# Tuning a minibinder against Ribonuclease VapC

The target is Ribonuclease VapC: MRFLDANVFIYAYYRPGRRLSDEERKLKEAAKGILRRINEGERVITTVVHLSEVANILKRGLKPGELAELLIGLLMRDNIEVEDVDRELYLLALELSQELELDPNDALAIEVMRRRGIREIYTFDKDFDKIGEIIRVVS

The starting design is a 68-residue minibinder: RRLSRRARRRRILRRLGRILRRVDRIAEELGEEELLSDDVPPEYAFAALFYLLFSPSPSIRQAVREQQ

The two are predicted to dock like this:
């Protein structure tokens, strides 16, 4: 099982209004490939906080009702586990953020991954490369 | 306003079914490659993303069919 970072949606939905470079196109196709595998049934875990981040990524170009329907659809997927985040878990993530010098949402992902025994994360954020127990998956 | 878990699921699946039918029509008319291309017009942004996330999913489609 892999953790799904919200930043996969950044690259899959990337629309700069100009022709993409070959490098940008490769990253976008990799991100779309990840989402396609999940859509086909690959099991992943994320958190409600990361879904909120996905909402922020996708809200440009979508009406609020359309955005809600996408997120509801993701929540209906049997293969996408969505971890609740209570105050206690978030406080622990913030402490880990200070320890690892990572932003709070990255640290939250690591905390959940540690609790679940998960080593692999779908993300294009290279900051995860500095965490020795974590394998960043970009394809 | 507390729907049962089963009633809420039924309501959600009916809405998803309507959206899937609309998105499938768009994919037929426009072509799947065009809908998923980098150049898709902004008015298709929702349909393109919804298609990417849900359209090949047999579990969602089966659940929608079971509500009928």
């Amino acid at each position: 099982m892999r953790f799904l970072d919200a930043n996969v949606f950044i690259y899959a939905y990337y629309r700069p209004g100009r022709r993409l470079s070959d490098e940008e196109r490769k990253l976008k196709e990799a991100a779309k490939g990840i989402l396609r595998r999940i859509n086909e049934g690959e099991r992943v875990i994320t958190t409600v906080v990361h879904l909120s981040e996905v909402a922020n990524i996708l809200k440009r170009g979508l009406k609020p009702g359309e955005l809600a329907e996408l997120l509801i659809g993701l929540l209906m997927r049997d293969n996408i586990e969505v971890e609740d985040v209570d105050r206690e878990l978030y406080l622990l993530a913030l402490e880990l953020s200070q320890e690892l010098e990572l932003d709070p949402n990255d640290a939250l992902a690591i905390e959940v991954m540690r609790r679940r025994g998960i080593r692999e994360i779908y993300t294009f954020d290279k900051d995860f490369d500095k965490i020795g127990e974590i394998i960043r998956v970009v394809s | 306003r507390r729907l049962s878990r089963r009633a809420r699921r039924r309501r959600i699946l009916r809405r998803l079914g309507r959206i899937l039918r609309r998105v499938d029509r768009i994919a037929e008319e426009l072509g799947e490659e065009e809908l998923l291309s980098d150049d898709v017009p902004p008015e298709y942004a929702f349909a393109a993303l919804f298609y990417l996330l849900f359209s090949p999913s047999p579990s969602i489609r089966q659940a929608v069919r079971e509500q009928q």

All structures and binding outcomes described here are computed rather than measured.

## Helix 3 and the turn into helix 4

The first mutant, S59D, is computed to bind the target more tightly. The binder's S59, early in helix 4, only grazes target R77. Aspartate packs against that arginine, forms a salt bridge with it and hydrogen-bonds to the backbone of target D78. These gains probably outweigh having D78's negative charge nearby. S59D becomes part of the template, the best design so far, from which each new mutant is made.

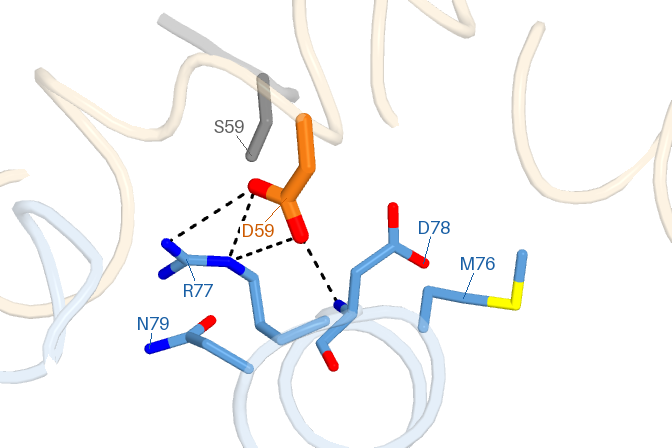
S59D beside target M76, R77, D78 and N79, with the old side chain in gray, the new one in orange and target residues in blue. In every panel, a dashed line is a polar contact in that particular model; the text follows the consensus of the predictions, so the two can differ.

S55P seems to diminish predicted affinity. In the template, S55 lies in the loop after helix 3, just brushing target N39. The mutant cannot be placed reliably on the target, so there are no new contacts to compare. Proline restricts the backbone and lacks an amide hydrogen, either of which might disturb this loop. The serine stays.

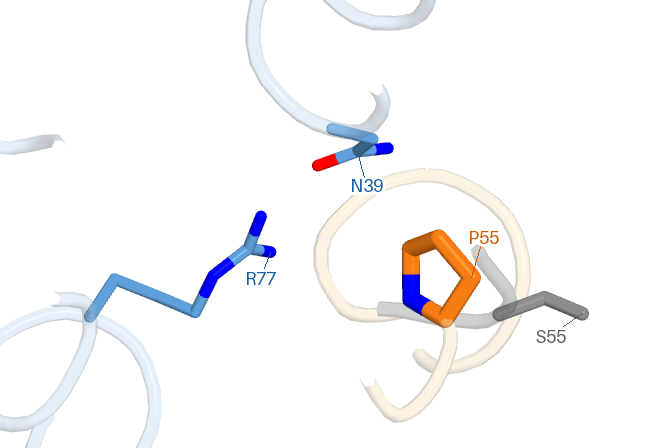
S55P with target N39 and R77.

Taken together, F46H and S57D appear to disfavor modelled binding strongly. The binder's F46, on helix 3, rests against target L62, E66 and L70, while S57 in the loop has only glancing contact with target N39 and R77. No dependable bound structure emerges, and this mutant alone cannot divide the blame. Both substitutions are dropped.

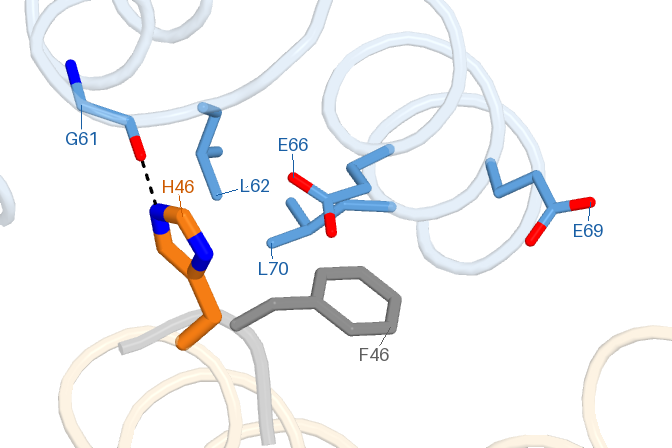
F46H, from the double mutant, among target G61, L62, E66, E69 and L70.

The S57T variant of the binder loses predicted affinity. Threonine packs against target R77, which serine hardly reaches, and binder L52 picks up target L35. These added contacts do not explain the loss. A side chain that branches next to the backbone may fit the loop poorly, and the template keeps S57.

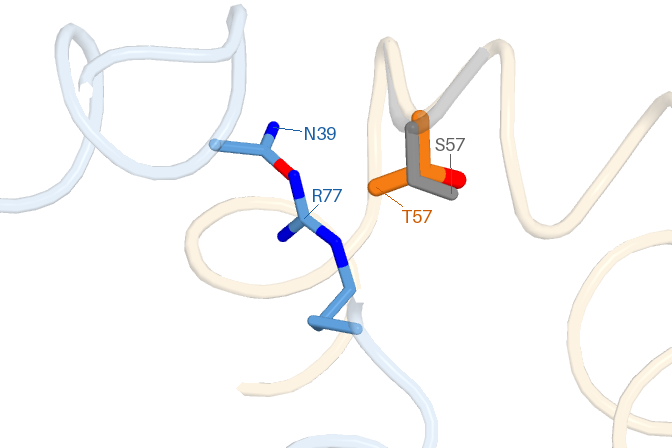
S57T near target N39 and R77.

Under F46H alone, predicted binding is worse, though less so than with S57D alongside. Histidine still meets target L62 and E66 and adds a hydrogen bond to E66, but it gives up target L70. Elsewhere, binder L16 loses target M76. The new hydrogen bond apparently does not make up for what changes around it, so F46 remains.

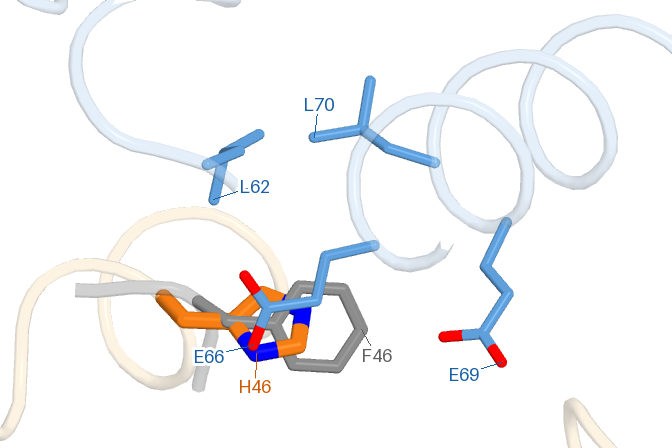
The single substitution F46H with target L62, E66, E69 and L70.

## Helix 1 and the surface around target M76

The computed result for L13V with I19V is essentially unaltered binding. Both substitutions shorten hydrophobic side chains on helix 1. Binder V13 nearly loses the contact that leucine makes with target M76, while V19 leans on target E69 as isoleucine does. The extra bulk looks dispensable, but removing it brings no clear gain, and the template is unchanged.

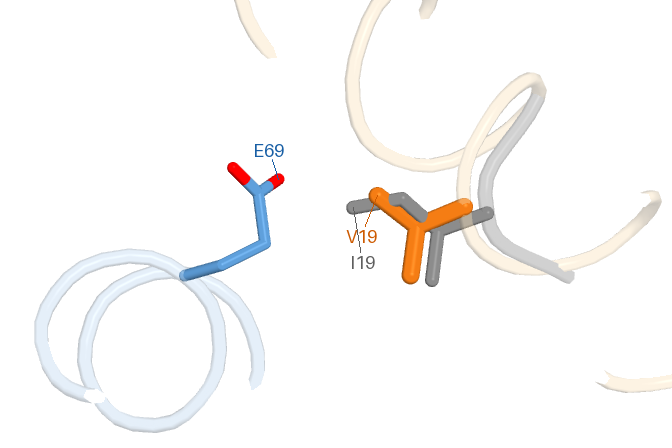
I19V next to target E69.

I12V seems to lower predicted affinity. The binder's I12, also on helix 1, spans target I72 and M76, whereas valine reaches only M76. Binder I60 also loses touch with M76, but that happens in the preceding neutral mutant too. The likelier cause is the missing carbon that lets isoleucine cover I72, and I12 is retained.

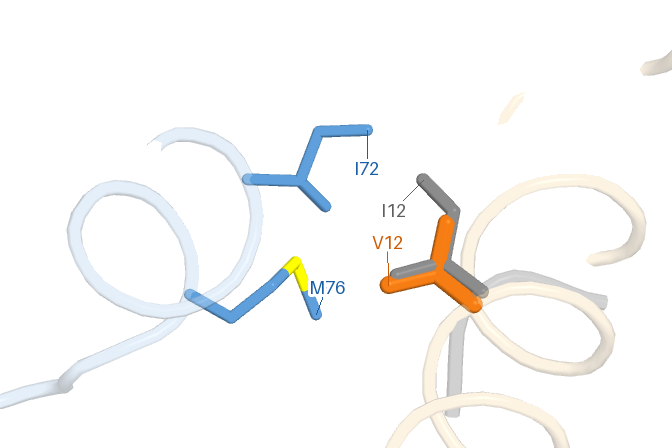
I12V facing target I72 and M76.

As a pair, L49V and D59W appear to disfavor modelled binding. On helix 3, L49 fits among target Y13, L58 and L70. The shorter valine loses L58, although it gains a backbone hydrogen bond with Y13. Tryptophan at binder position 59 lies against target M76 and R77, but sacrifices the salt bridge to R77 and the hydrogen bond to D78. Either substitution could be responsible, and neither is kept.

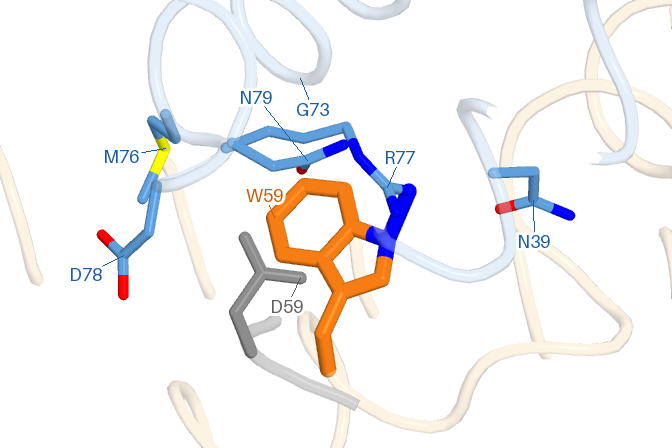
D59W with target N39, G73, M76, R77, D78 and N79.

The A7R variant roughly keeps its predicted affinity. Neither alanine nor arginine makes a lasting contact with the target from this helix 1 position, so the added charge has no obvious partner there. A few contacts shift elsewhere with little net effect. The template keeps A7.

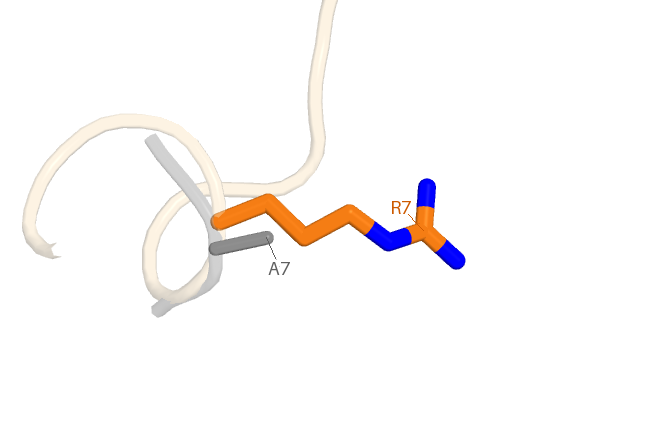
A7R, with no target residue close enough to be drawn.

## Helix 3 beside target G61 and L62

Under F46E, predicted binding is about the same. Glutamate preserves phenylalanine's packing on target L62 and E66, but loses L70 and brings a negative charge close to E66. The contacts do not explain why this is tolerated when histidine is not. Both lose L70, so that loss alone cannot account for the histidine result. F46E is not carried forward.

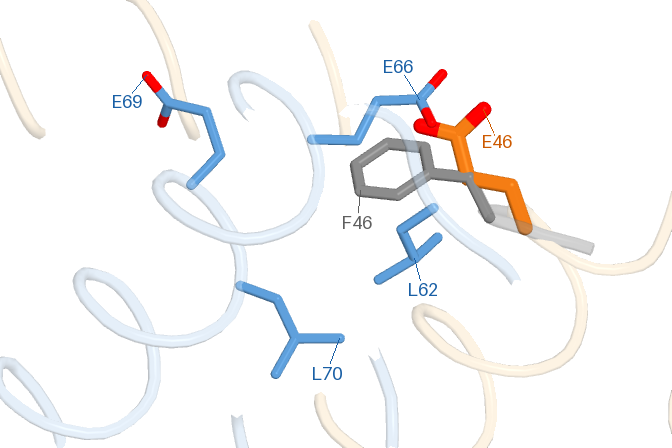
F46E among target L62, E66, E69 and L70.

For G17A with A45Y, the computed result is tighter binding. On helix 3, A45 only skims target Y13, R15, G61 and L62, while the much larger tyrosine packs against target R15 and G61. Binder R9 also gains a salt bridge to target D78. Position 17 has no steady target contact before or after, but alanine generally suits a helix better than glycine and may stabilize helix 1. The two effects cannot be separated, and both substitutions join S59D in the template.

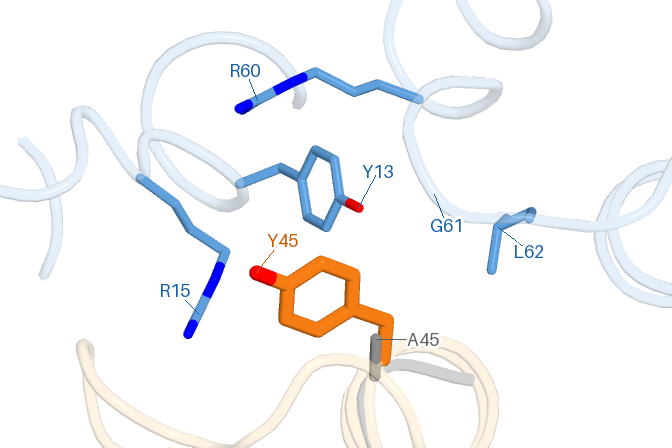
A45Y with target Y13, R15, R60, G61 and L62.

## The loop by target N39 and its flanking helices

S55P, made on the updated template, seems to diminish predicted affinity sharply. Here serine has no persistent target contact, proline just grazes target N39, and the neighboring binder P56 loses target E40. Such modest changes hardly account for so large a drop. Since proline fares badly on both templates, a backbone effect is plausible, and S55 again stays.

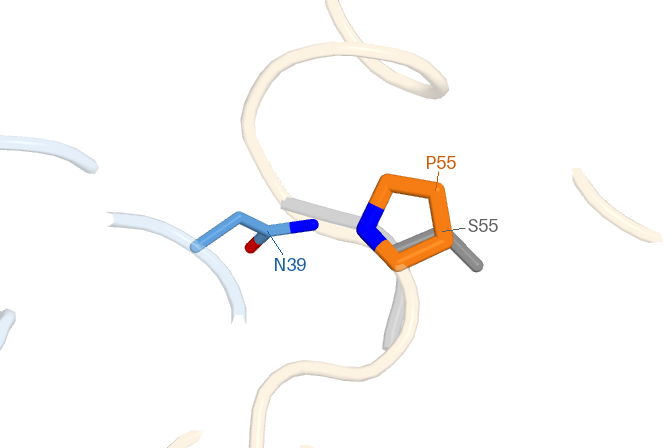
S55P on the updated template, beside target N39.

Taken together, Y45N and F46R appear to disfavor modelled binding heavily. Binder N45 hydrogen-bonds to target R15 but lacks tyrosine's contact with G61. Binder R46 forms a salt bridge with target E66 but lacks phenylalanine's contacts with E69 and L70. The bridge from binder R9 to target D78 also disappears. Polar pairings must compete with water, and these may be a poor exchange for two packed aromatic rings. Both substitutions are discarded.

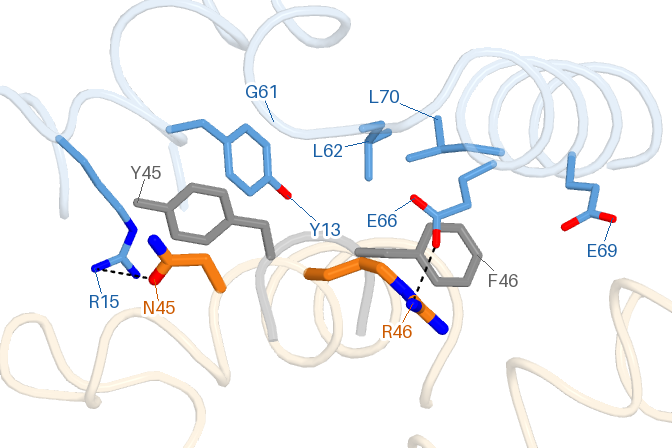
Y45N and F46R with target Y13, R15, G61, L62, E66, E69 and L70.

The variant carrying F46E and P58R loses predicted affinity. Of phenylalanine's target partners, L62, E66, E69 and L70, glutamate packs only on L62, and it again sits near the like charge of E66. At the start of helix 4, P58 lightly touches target N39, E40 and R77, while arginine finds no steady partner. It is tempting to blame P58R, but the neutral F46E result comes from an earlier template, so the cause remains open. Neither is adopted.

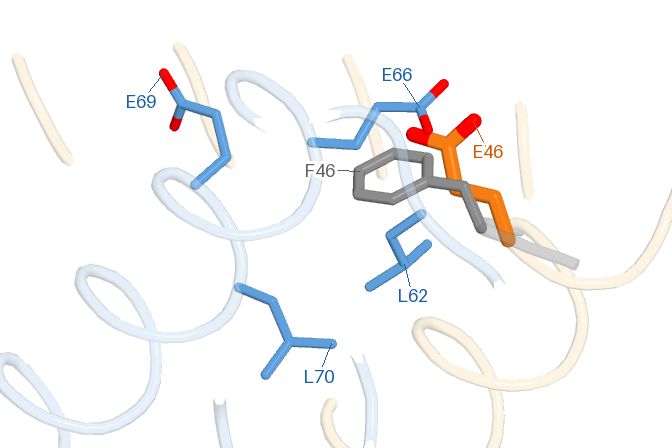
F46E, from the mutant that also carries P58R, with target L62, E66, E69 and L70.

Under P56G, predicted binding is far better. Proline in this loop position packs against target N39 and E40, whereas glycine makes a backbone hydrogen bond to N39. Helix 3 gains contacts too: binder L52 now reaches target L35, and binder L53 reaches target L35 and L74. Removing the rigid ring probably frees the loop and lets the end of the helix settle onto these leucines. P56G enters the template.

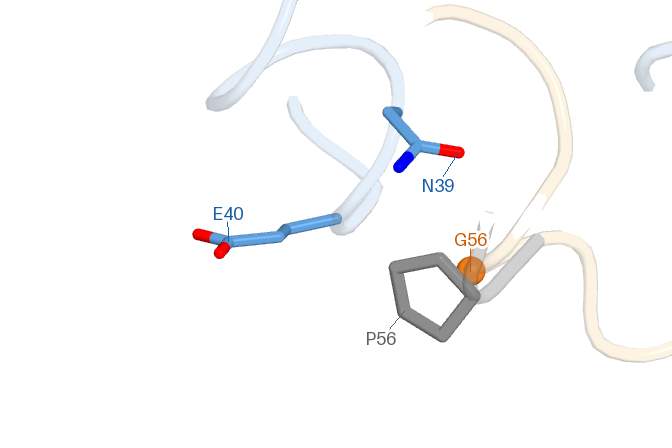
P56G beside target N39 and E40.

For R8L with G56N, computed binding is essentially unaltered. Position 8 on helix 1 makes no stable target contact with either side chain. Binder N56 keeps the backbone hydrogen bond to target N39 and also packs against it. This suggests that the gain at position 56 owes more to losing proline than to glycine's small size, although G56N is not tested alone. The template keeps R8 and G56.

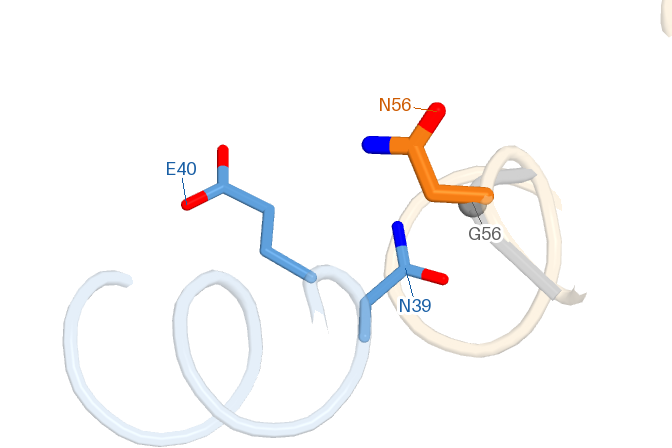
G56N with target N39 and E40.

## The whole interface

The best design overall carries G17A, A45Y, P56G and S59D, and is predicted to bind far better than the starting design.

Its sequence is: RRLSRRARRRRILRRLARILRRVDRIAEELGEEELLSDDVPPEYYFAALFYLLFSGSPDIRQAVREQQ

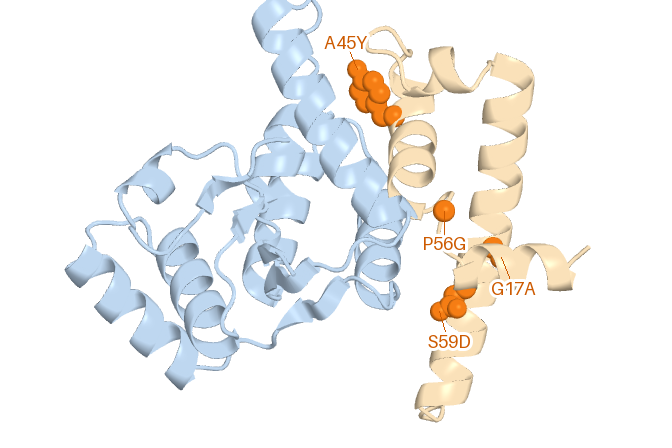
The final complex, with the target in pale blue, the binder in pale orange and the side chains that differ from the start as orange spheres.

The predictions favor a binder with a hydrophobic helix 3 at the center of the interface. Its L49, F50, L52, L53 and F54 together cover target F9, Y13, L35, L58, L70, G73 and L74, though none of these binder positions is tested alone. Beside them, the best design has two aromatic residues: Y45 against target Y13 and R15, and F46 against target E66, E69 and L70. Glutamate is tolerated at 46 on one template, but histidine there, or N45 paired with R46, is best avoided despite the new polar bonds.

On helix 1, the predictions favor a hydrophobic residue at 12 long enough to reach both target I72 and M76, supported by L16 on target G73 and M76. Binder positions 13 and 19 accept valine, and 7 and 8 appear permissive. Salt bridges surround this core, linking binder R9 to target D78, binder R15 to target E69, and binder D38 to target R25 and K28. Aspartate is favored over serine at binder position 59, although its bridge to target R77 does not persist in the final model.

In the loop after helix 3, the predictions favor a backbone free to hydrogen-bond with target N39. That means serine at binder positions 55 and 57, and glycine or perhaps asparagine at 56. They argue against threonine at 57 and, most clearly, against proline at either 55 or 56.